# Designing a minibinder for a Rothia DUF86 protein

The target was a DUF86 domain-containing protein from Rothia.

Target sequence: MSRPIELRLMDIQEAIDSCFRYQKYLEVSDTQEMALDAILRNLAIIGEAVNHLPKALKDQAPEVEWRAIVGLRNFLVHQYFSVSAEEIQDILNEDLKSLRATVENFINIGGRVEPDGARFLRELSMQEDITHDDENLSLDKPAE

Starting minibinder: QKRRLRRQARELLRQFQRLAEEAEEEAEEEDDDDDDEEAAILAQILLMMILFVRIMYRLVNSQ

Predicted structure:
């Protein structure tokens, strides 16, 4: 039985709030490593919840490599990260802040129609041009 | 390994961006009251997924 979308959104919201609660500890060398680990774990929680939201969206866009999201989330959970506190701060202040606003808006409007939603998504996804540089991305090898 | 994950994240973002563009084109062409609430839900889910994939891209890229 699938978990209701409202509970998934609440899971996401709580995990986001936890990331921001740990944010101040990134500035203190004695707590920085612990805060980084806690933030990364909450990002993995967010990824798991996000991955379970989109059943109807997956049906509408079968051409999307939905399994790639699972691989990215598994990378976060299973890989050792050497991510700088500064980079995590930037992610929190930019992308996670946007995600928090999106989740809060969705919860507050209760699924009301928002005519500009698709345009907003397009504008947000184009806000950073991250299509440069790398030639080859792949998942960690699954158990075969 | 990191390069493969970056490429995969970037490709996923391109696929999502294309989906968002298609959704915008549909919204401009007609106003369908039947699906207004469901469309808003789907748009919000897509936005959350885009933002999560952007976060993952930055994490992988920072390695």
């Amino acid at each position: 039985m699938s978990r209701p979308i409202e509970l998934r959104l609440m899971d996401i919201q709580e995990a986001i709030d936890s990331c921001f609660r740990y944010q101040k500890y990134l500035e203190v060398s004695d707590t920085q490593e612990m805060a980084l680990d806690a933030i990364l774990r909450n990002l993995a929680i967010i990824g798991e919840a996000v991955n379970h939201l989109p059943k109807a969206l997956k049906d509408q866009a079968p051409e999307v490599e939905w399994r790639a999201i699972v691989g990215l989330r598994n990378f976060l959970v299973h890989q050792y990260f050497s991510v700088s506190a500064e980079e995590i701060q930037d992610i929190l202040n930019e992308d996670l802040k946007s995600l928090r606003a999106t989740v809060e808006n969705f919860i507050n409007i209760g699924g009301r129609v928002e005519p500009d939603g698709a345009r907003f998504l397009r504008e947000l996804s184009m806000q950073e041009d991250i299509t440069h540089d790398d030639e080859n991305l792949s998942l960690d090898k699954p158990a075969e | 390994q990191k390069r493969r994950l970056r490429r995969q994240a970037r490709e996923l973002l391109r696929q999502f961006q294309r989906l968002a563009e298609e959704a915008e084109e549909e919204a401009e062409e007609e106003d369908d009251d039947d699906d207004d609430e469901e469309a808003a839900i789907l748009a919000q889910i897509l936005l959350m997924m885009i933002l999560f994939v952007r976060i993952m891209y930055r994490l992988v890229n920072s390695q």

Every structure and binding outcome here came from computation, and none was measured.

## The binder's second helix

Round 1 paired D36E with I55G. D36 had no stable contact, while I55 lay against target L43, I91, D95 and L96. Computationally, the variant bound much less favorably than the running best, still the starting design. No reliable pose emerged. Glycine probably both emptied a hydrophobic site and loosened the helix, though its effect was not isolated.

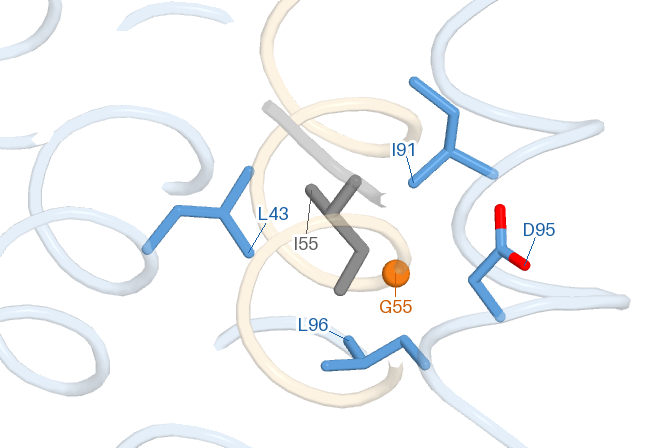
I55G overlaid on the earlier pose near L43, I91, D95 and L96, with the old side chain gray, the new orange and target residues blue. In every panel, a dashed line is a polar contact in that particular model; only those that persist from model to model count as bonds in the text.

Round 2 tried I45L and V53F. I45 touched target L53 and P54, and V53 had no regular partner. The pair likely disfavored complex formation. The binder's placement became uncertain, perhaps because of the altered branching or the bulky ring.

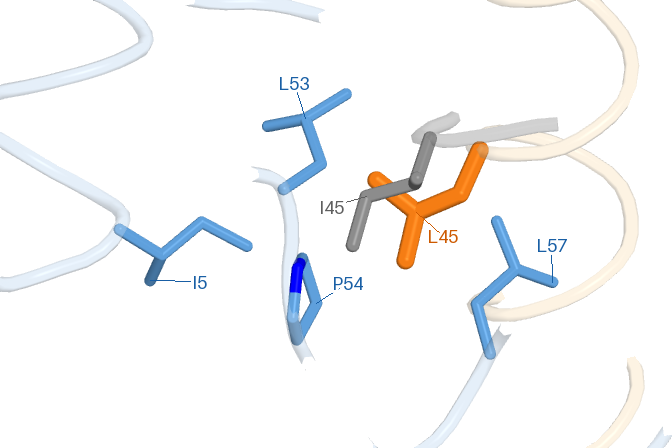
I45L with target I5, L53, P54 and L57.

Round 3 combined D36S, at a position without lasting contacts, with V60I, where valine met target F75. For predicted binding, this was highly beneficial, and the variant became the running best. I60 kept F75 and S36 stayed uninvolved, but the pose shifted: binder Q8 hydrogen-bonded to target E65, and binder V53 reached target L72. That reseating may explain the gain.

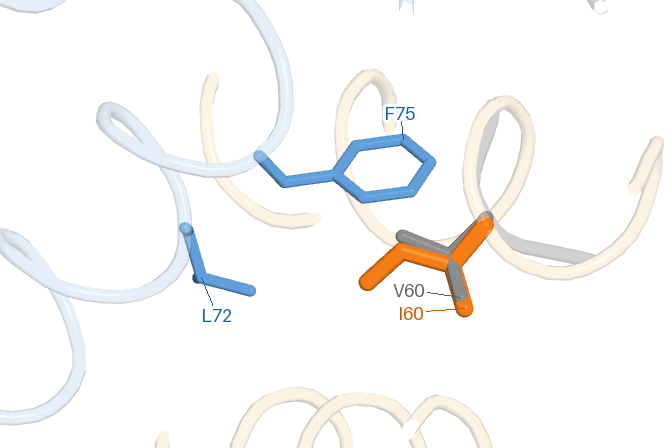
V60I with target L72 and F75.

Round 4 made E38D and R58Q. E38 rested on target F120, while R58 lay along target I91 and formed salt bridges with E94 and D95. What happened to modelled binding was that it fell sharply. No dependable pose remained, plausibly because neutral glutamine could not offset that acidic patch.

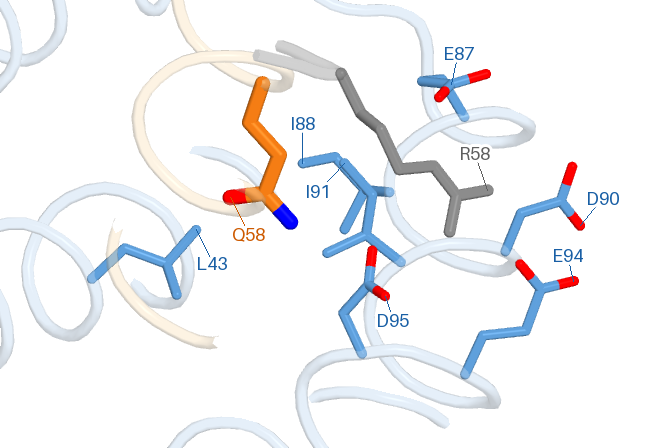
R58Q overlaid on the earlier pose near target E87, I91, E94 and D95.

## The first helix, the core and the C-terminal tip

Round 5 introduced L12M and F16I in the first helix. L12 contacted target A68 and I69, and F16 covered target V64, W66 and I69. Predicted binding afterwards was far weaker. The complex could not be placed reliably; isoleucine may have been too small to replace the ring.

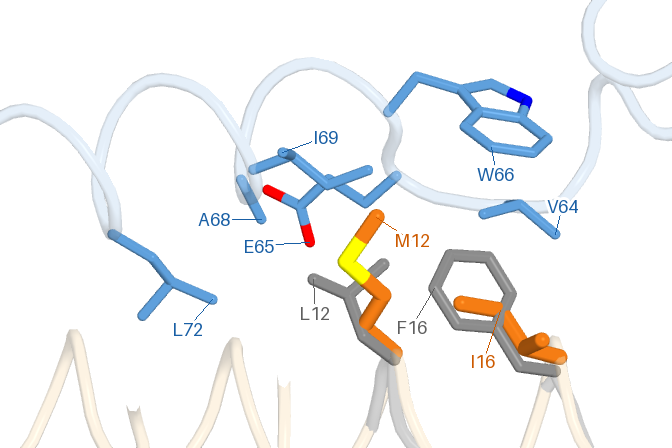
L12M and F16I overlaid on the earlier pose near target V64, W66, A68 and I69.

Round 6 brought L51F, F52Y, L59V and Q63F. On the target, L51 met S98 and L99, F52 met I46 and G47, L59 met V83 and I91, and the terminal Q63 grazed F75, S82 and V83. All told, the variant was predicted to bind much more weakly. It had no convincing pose. Crowding in the core was one possible cause among several.

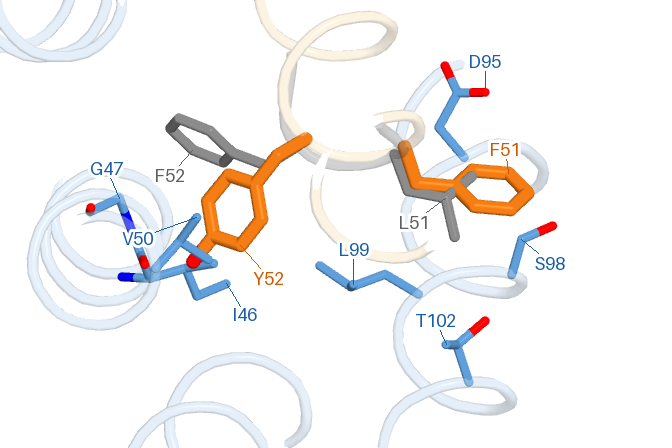
L51F and F52Y overlaid on the earlier pose near target I46, G47, S98 and L99.

Round 7 tested Q15D with Q63F. Q15 touched target V64 and hydrogen-bonded to the backbone of target E63 and E65, while Q63 made only glancing contacts. In the calculation, this binder compared very unfavorably with the running best. Its pose was unresolved. Aspartate would lose the amide's hydrogen-bond donor and bring negative charge near the glutamates, though Q63F could also have contributed.

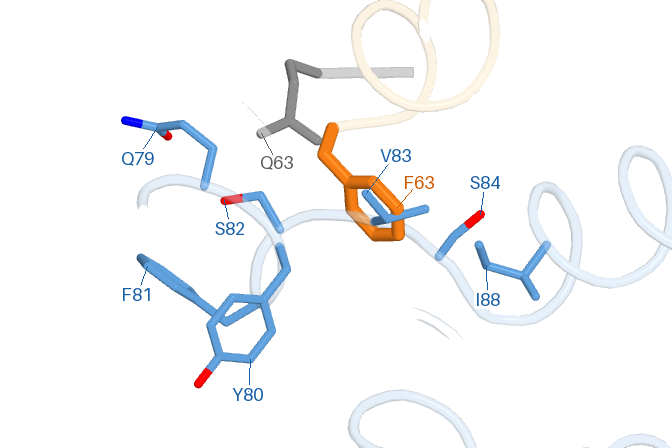
Q63F overlaid on the earlier pose near target F81, S82 and V83.

Round 8 made M49K and F52I. M49 sat against target V50 and W66, and F52 against target I46 and G47. These replacements likely disfavored complex formation strongly. No trustworthy arrangement appeared, consistent with burying a charge while shrinking a neighboring hydrophobic anchor.

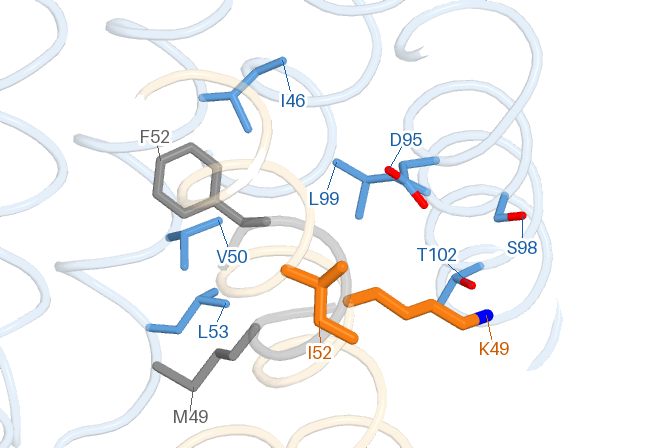
M49K and F52I overlaid on the earlier pose near target I46, V50 and L99.

Round 9 combined Q8L, R18K, I41M and M56A. On the target, Q8 hydrogen-bonded to E65 and touched A68, I41 met F106 and F120, and M56 met L72 and L76; R18 had no consistent partner. For computed binding, the set was very harmful. In a shifted pose, L8 lost E65, M41 lost F120 and A56 lost L76, while K18 stayed free. Those losses probably outweighed new packing of binder R54 against target D95.

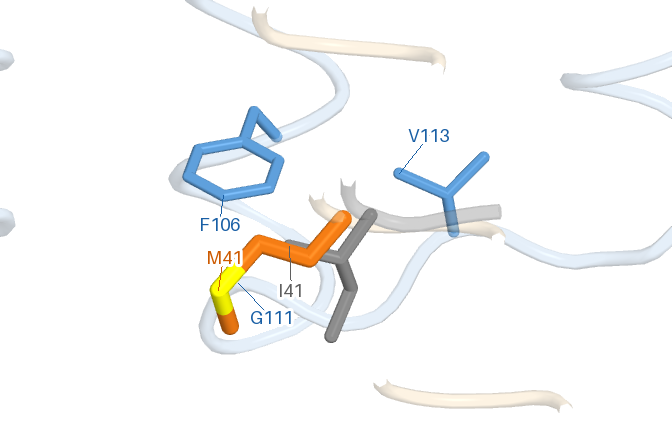
I41M near target F106, G111 and V113, with the old binder overlaid on the new pose.

## The aromatic patches and the acidic rim

Round 10 tried E38R and M48I. E38 touched target F120, and M48 reached target L9, L99, T102, V103 and F106. Modelled binding went up, and both replacements were carried forward. R38 kept F120, while I48 retained only L99 and V103. Binder D34 and I41 gained contacts with target D116 and L121, respectively. A better local fit, or less negative charge on this acidic stretch of binder, may have helped.

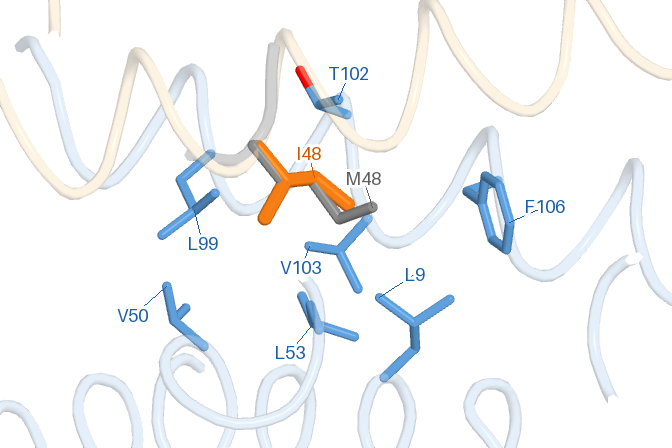
M48I with target L9, L99, T102, V103 and F106.

Round 11 paired F52V with R58M. F52 lay on target I46, G47 and V50, while R58 touched target I91 and formed salt bridges with E87, E94 and D95. Binding after these replacements was predicted to be much weaker. No clear pose survived, presumably because a large hydrophobic group and a well-matched charge disappeared together.

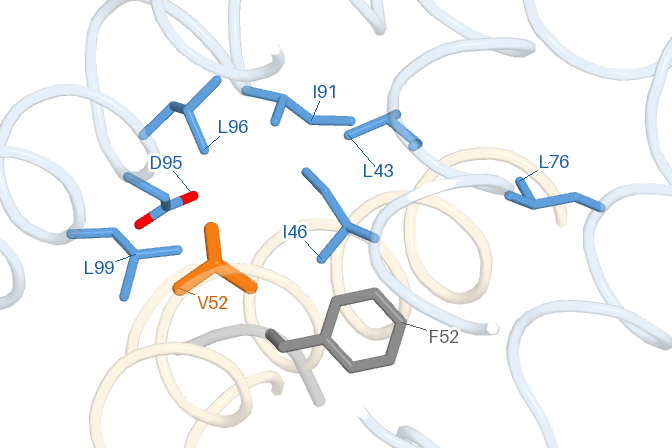
F52V with target L43, I46, L76 and L99.

Round 12 made R18Q and I60M. R18 now had a salt bridge to target E63, and I60 touched target F75. Overall, the variant was predicted to bind about as well as the running best, which was kept. Q18 lost the bridge and binder I41 lost target L121, while M60 added target L72. The changes were either minor or offset each other.

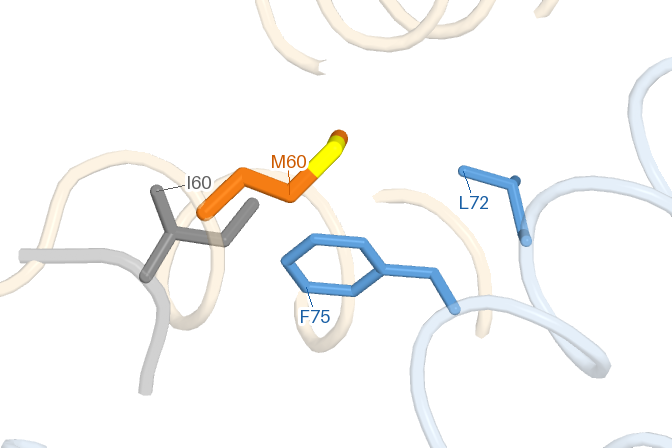
I60M with target L72 and F75.

Round 13 introduced L13I, at a position with no persistent contact, and L51I, where leucine met target S98 and L99. Computationally, the variant bound comparably to the running best and was not adopted. I13 stayed free, I51 added target D95, and binder L5 gained target L72. Binder R18 and D34 lost target E63 and D116, respectively. Both positions apparently tolerated the different branching.

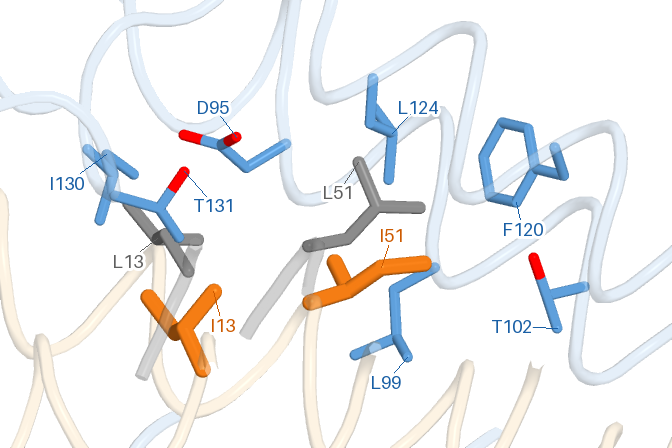
L51I and L13I with target D95, L99, T102, F120 and L124.

## Flanking contacts along both helices

Round 14 combined D34E and V53A. D34 sat against the like-charged target D116, and V53 touched target L72. The pair likely disfavored complex formation by a wide margin. E34 stayed beside D116 and gained a salt bridge to target R119, which binder R38 also approached. A53 lost L72, and binder Q8 and M49 lost target E65 and V50, respectively. Weakened central packing seemed the likelier cause.

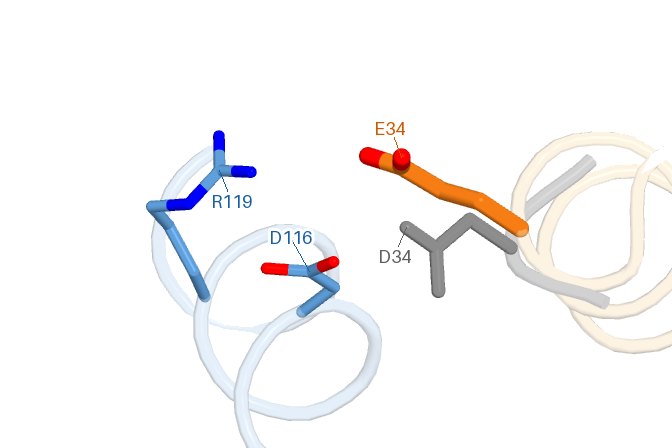
D34E with target D116 and R119.

Round 15 tried L12I and R18E. L12 touched target A68, and R18 paired with target E63. For predicted binding, the combination was harmful. I12 added target I69, but E18 had no partner, and binder Q8 lost its hydrogen bond to target E65. Since the variant with neutral Q18 had held up, charge repulsion was a plausible contributor.

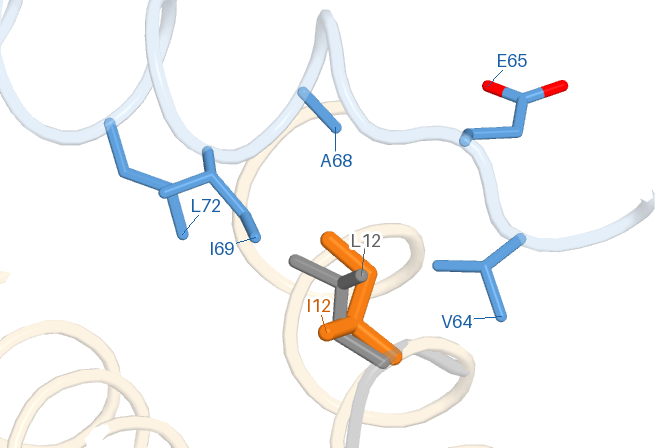
L12I with target V64, E65, A68, I69 and L72.

Round 16 made L47V and F52H. L47 contacted target T102, and F52 contacted target I46, G47 and V50. What happened to computed binding was that it dropped. V47 kept T102, but H52 lost I46, and binder Q8 and V53 lost target E65 and L72, respectively. The smaller, more polar ring probably suited this hydrophobic site less well.

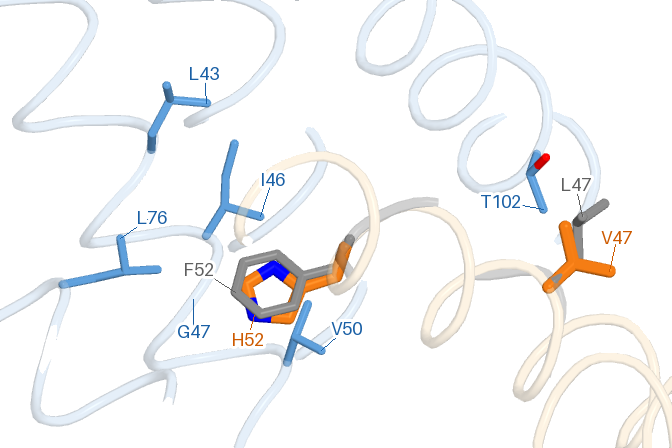
F52H and L47V with target I46, G47, V50 and T102.

Round 17 combined D34E, I41L, Q44L and L51I. On the target, D34 touched D116, I41 met F106, G117, F120 and L121, Q44 met F106, and L51 met S98 and L99. Predicted binding afterwards was stronger, and all the replacements were kept. L41 exchanged G117 and L121 for target I109 and G110, L44 added target N105, I51 added target D95, and E34 remained near D116. Fuller hydrophobic cover around F106 was a likely reason, although no replacement was tested alone.

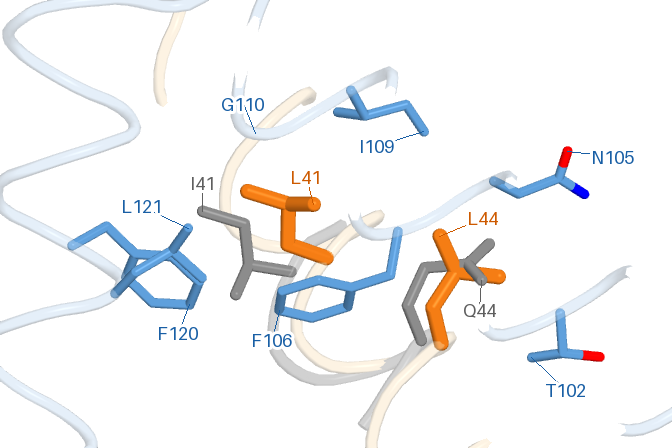
I41L and Q44L with target N105, F106, I109, G110 and F120.

## The interface as a whole

The round 17 design was the overall best, with a confidently modelled interface and much stronger predicted binding than the start. It carried D34E, D36S, E38R, I41L, Q44L, M48I, L51I and V60I.

Final sequence: QKRRLRRQARELLRQFQRLAEEAEEEAEEEDDDEDSERAALLALILLIMIIFVRIMYRLINSQ

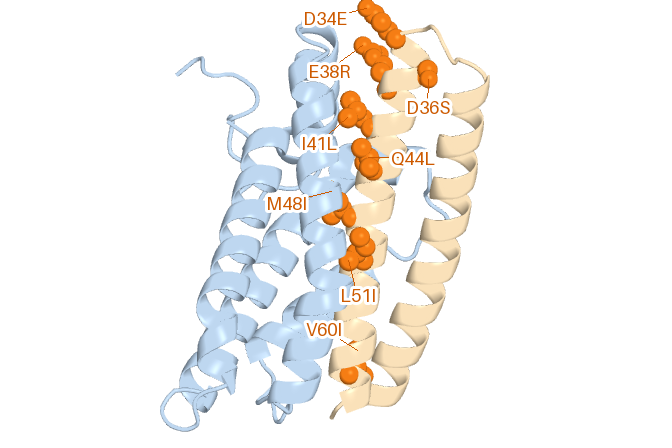
The final complex, with the target pale blue, the binder pale orange and side chains differing from the start as orange spheres.

The predictions favored a continuous hydrophobic face on the binder's second helix: leucines at 41 and 44 around target F106, isoleucines at 48 and 51 on target L99, M49 on target V50, and I55 and L59 on target I91. Binder V53, M56 and I60 covered the target's L72 and F75 patch. Phenylalanine was preferred at binder position 52, since every variant replacing it fared worse, though always alongside other changes.

Around that core, the predictions favored binder R58 facing target E87, E94 and D95, binder F16 against target W66, and binder Q8 and Q15 donating hydrogen bonds around target E63 to E65. Because replacements came in groups, the warnings remained inferences: avoid shrinking core side chains, burying charge or polarity among them, neutralizing R58, or placing acidic residues opposite the target's glutamate-bearing loop.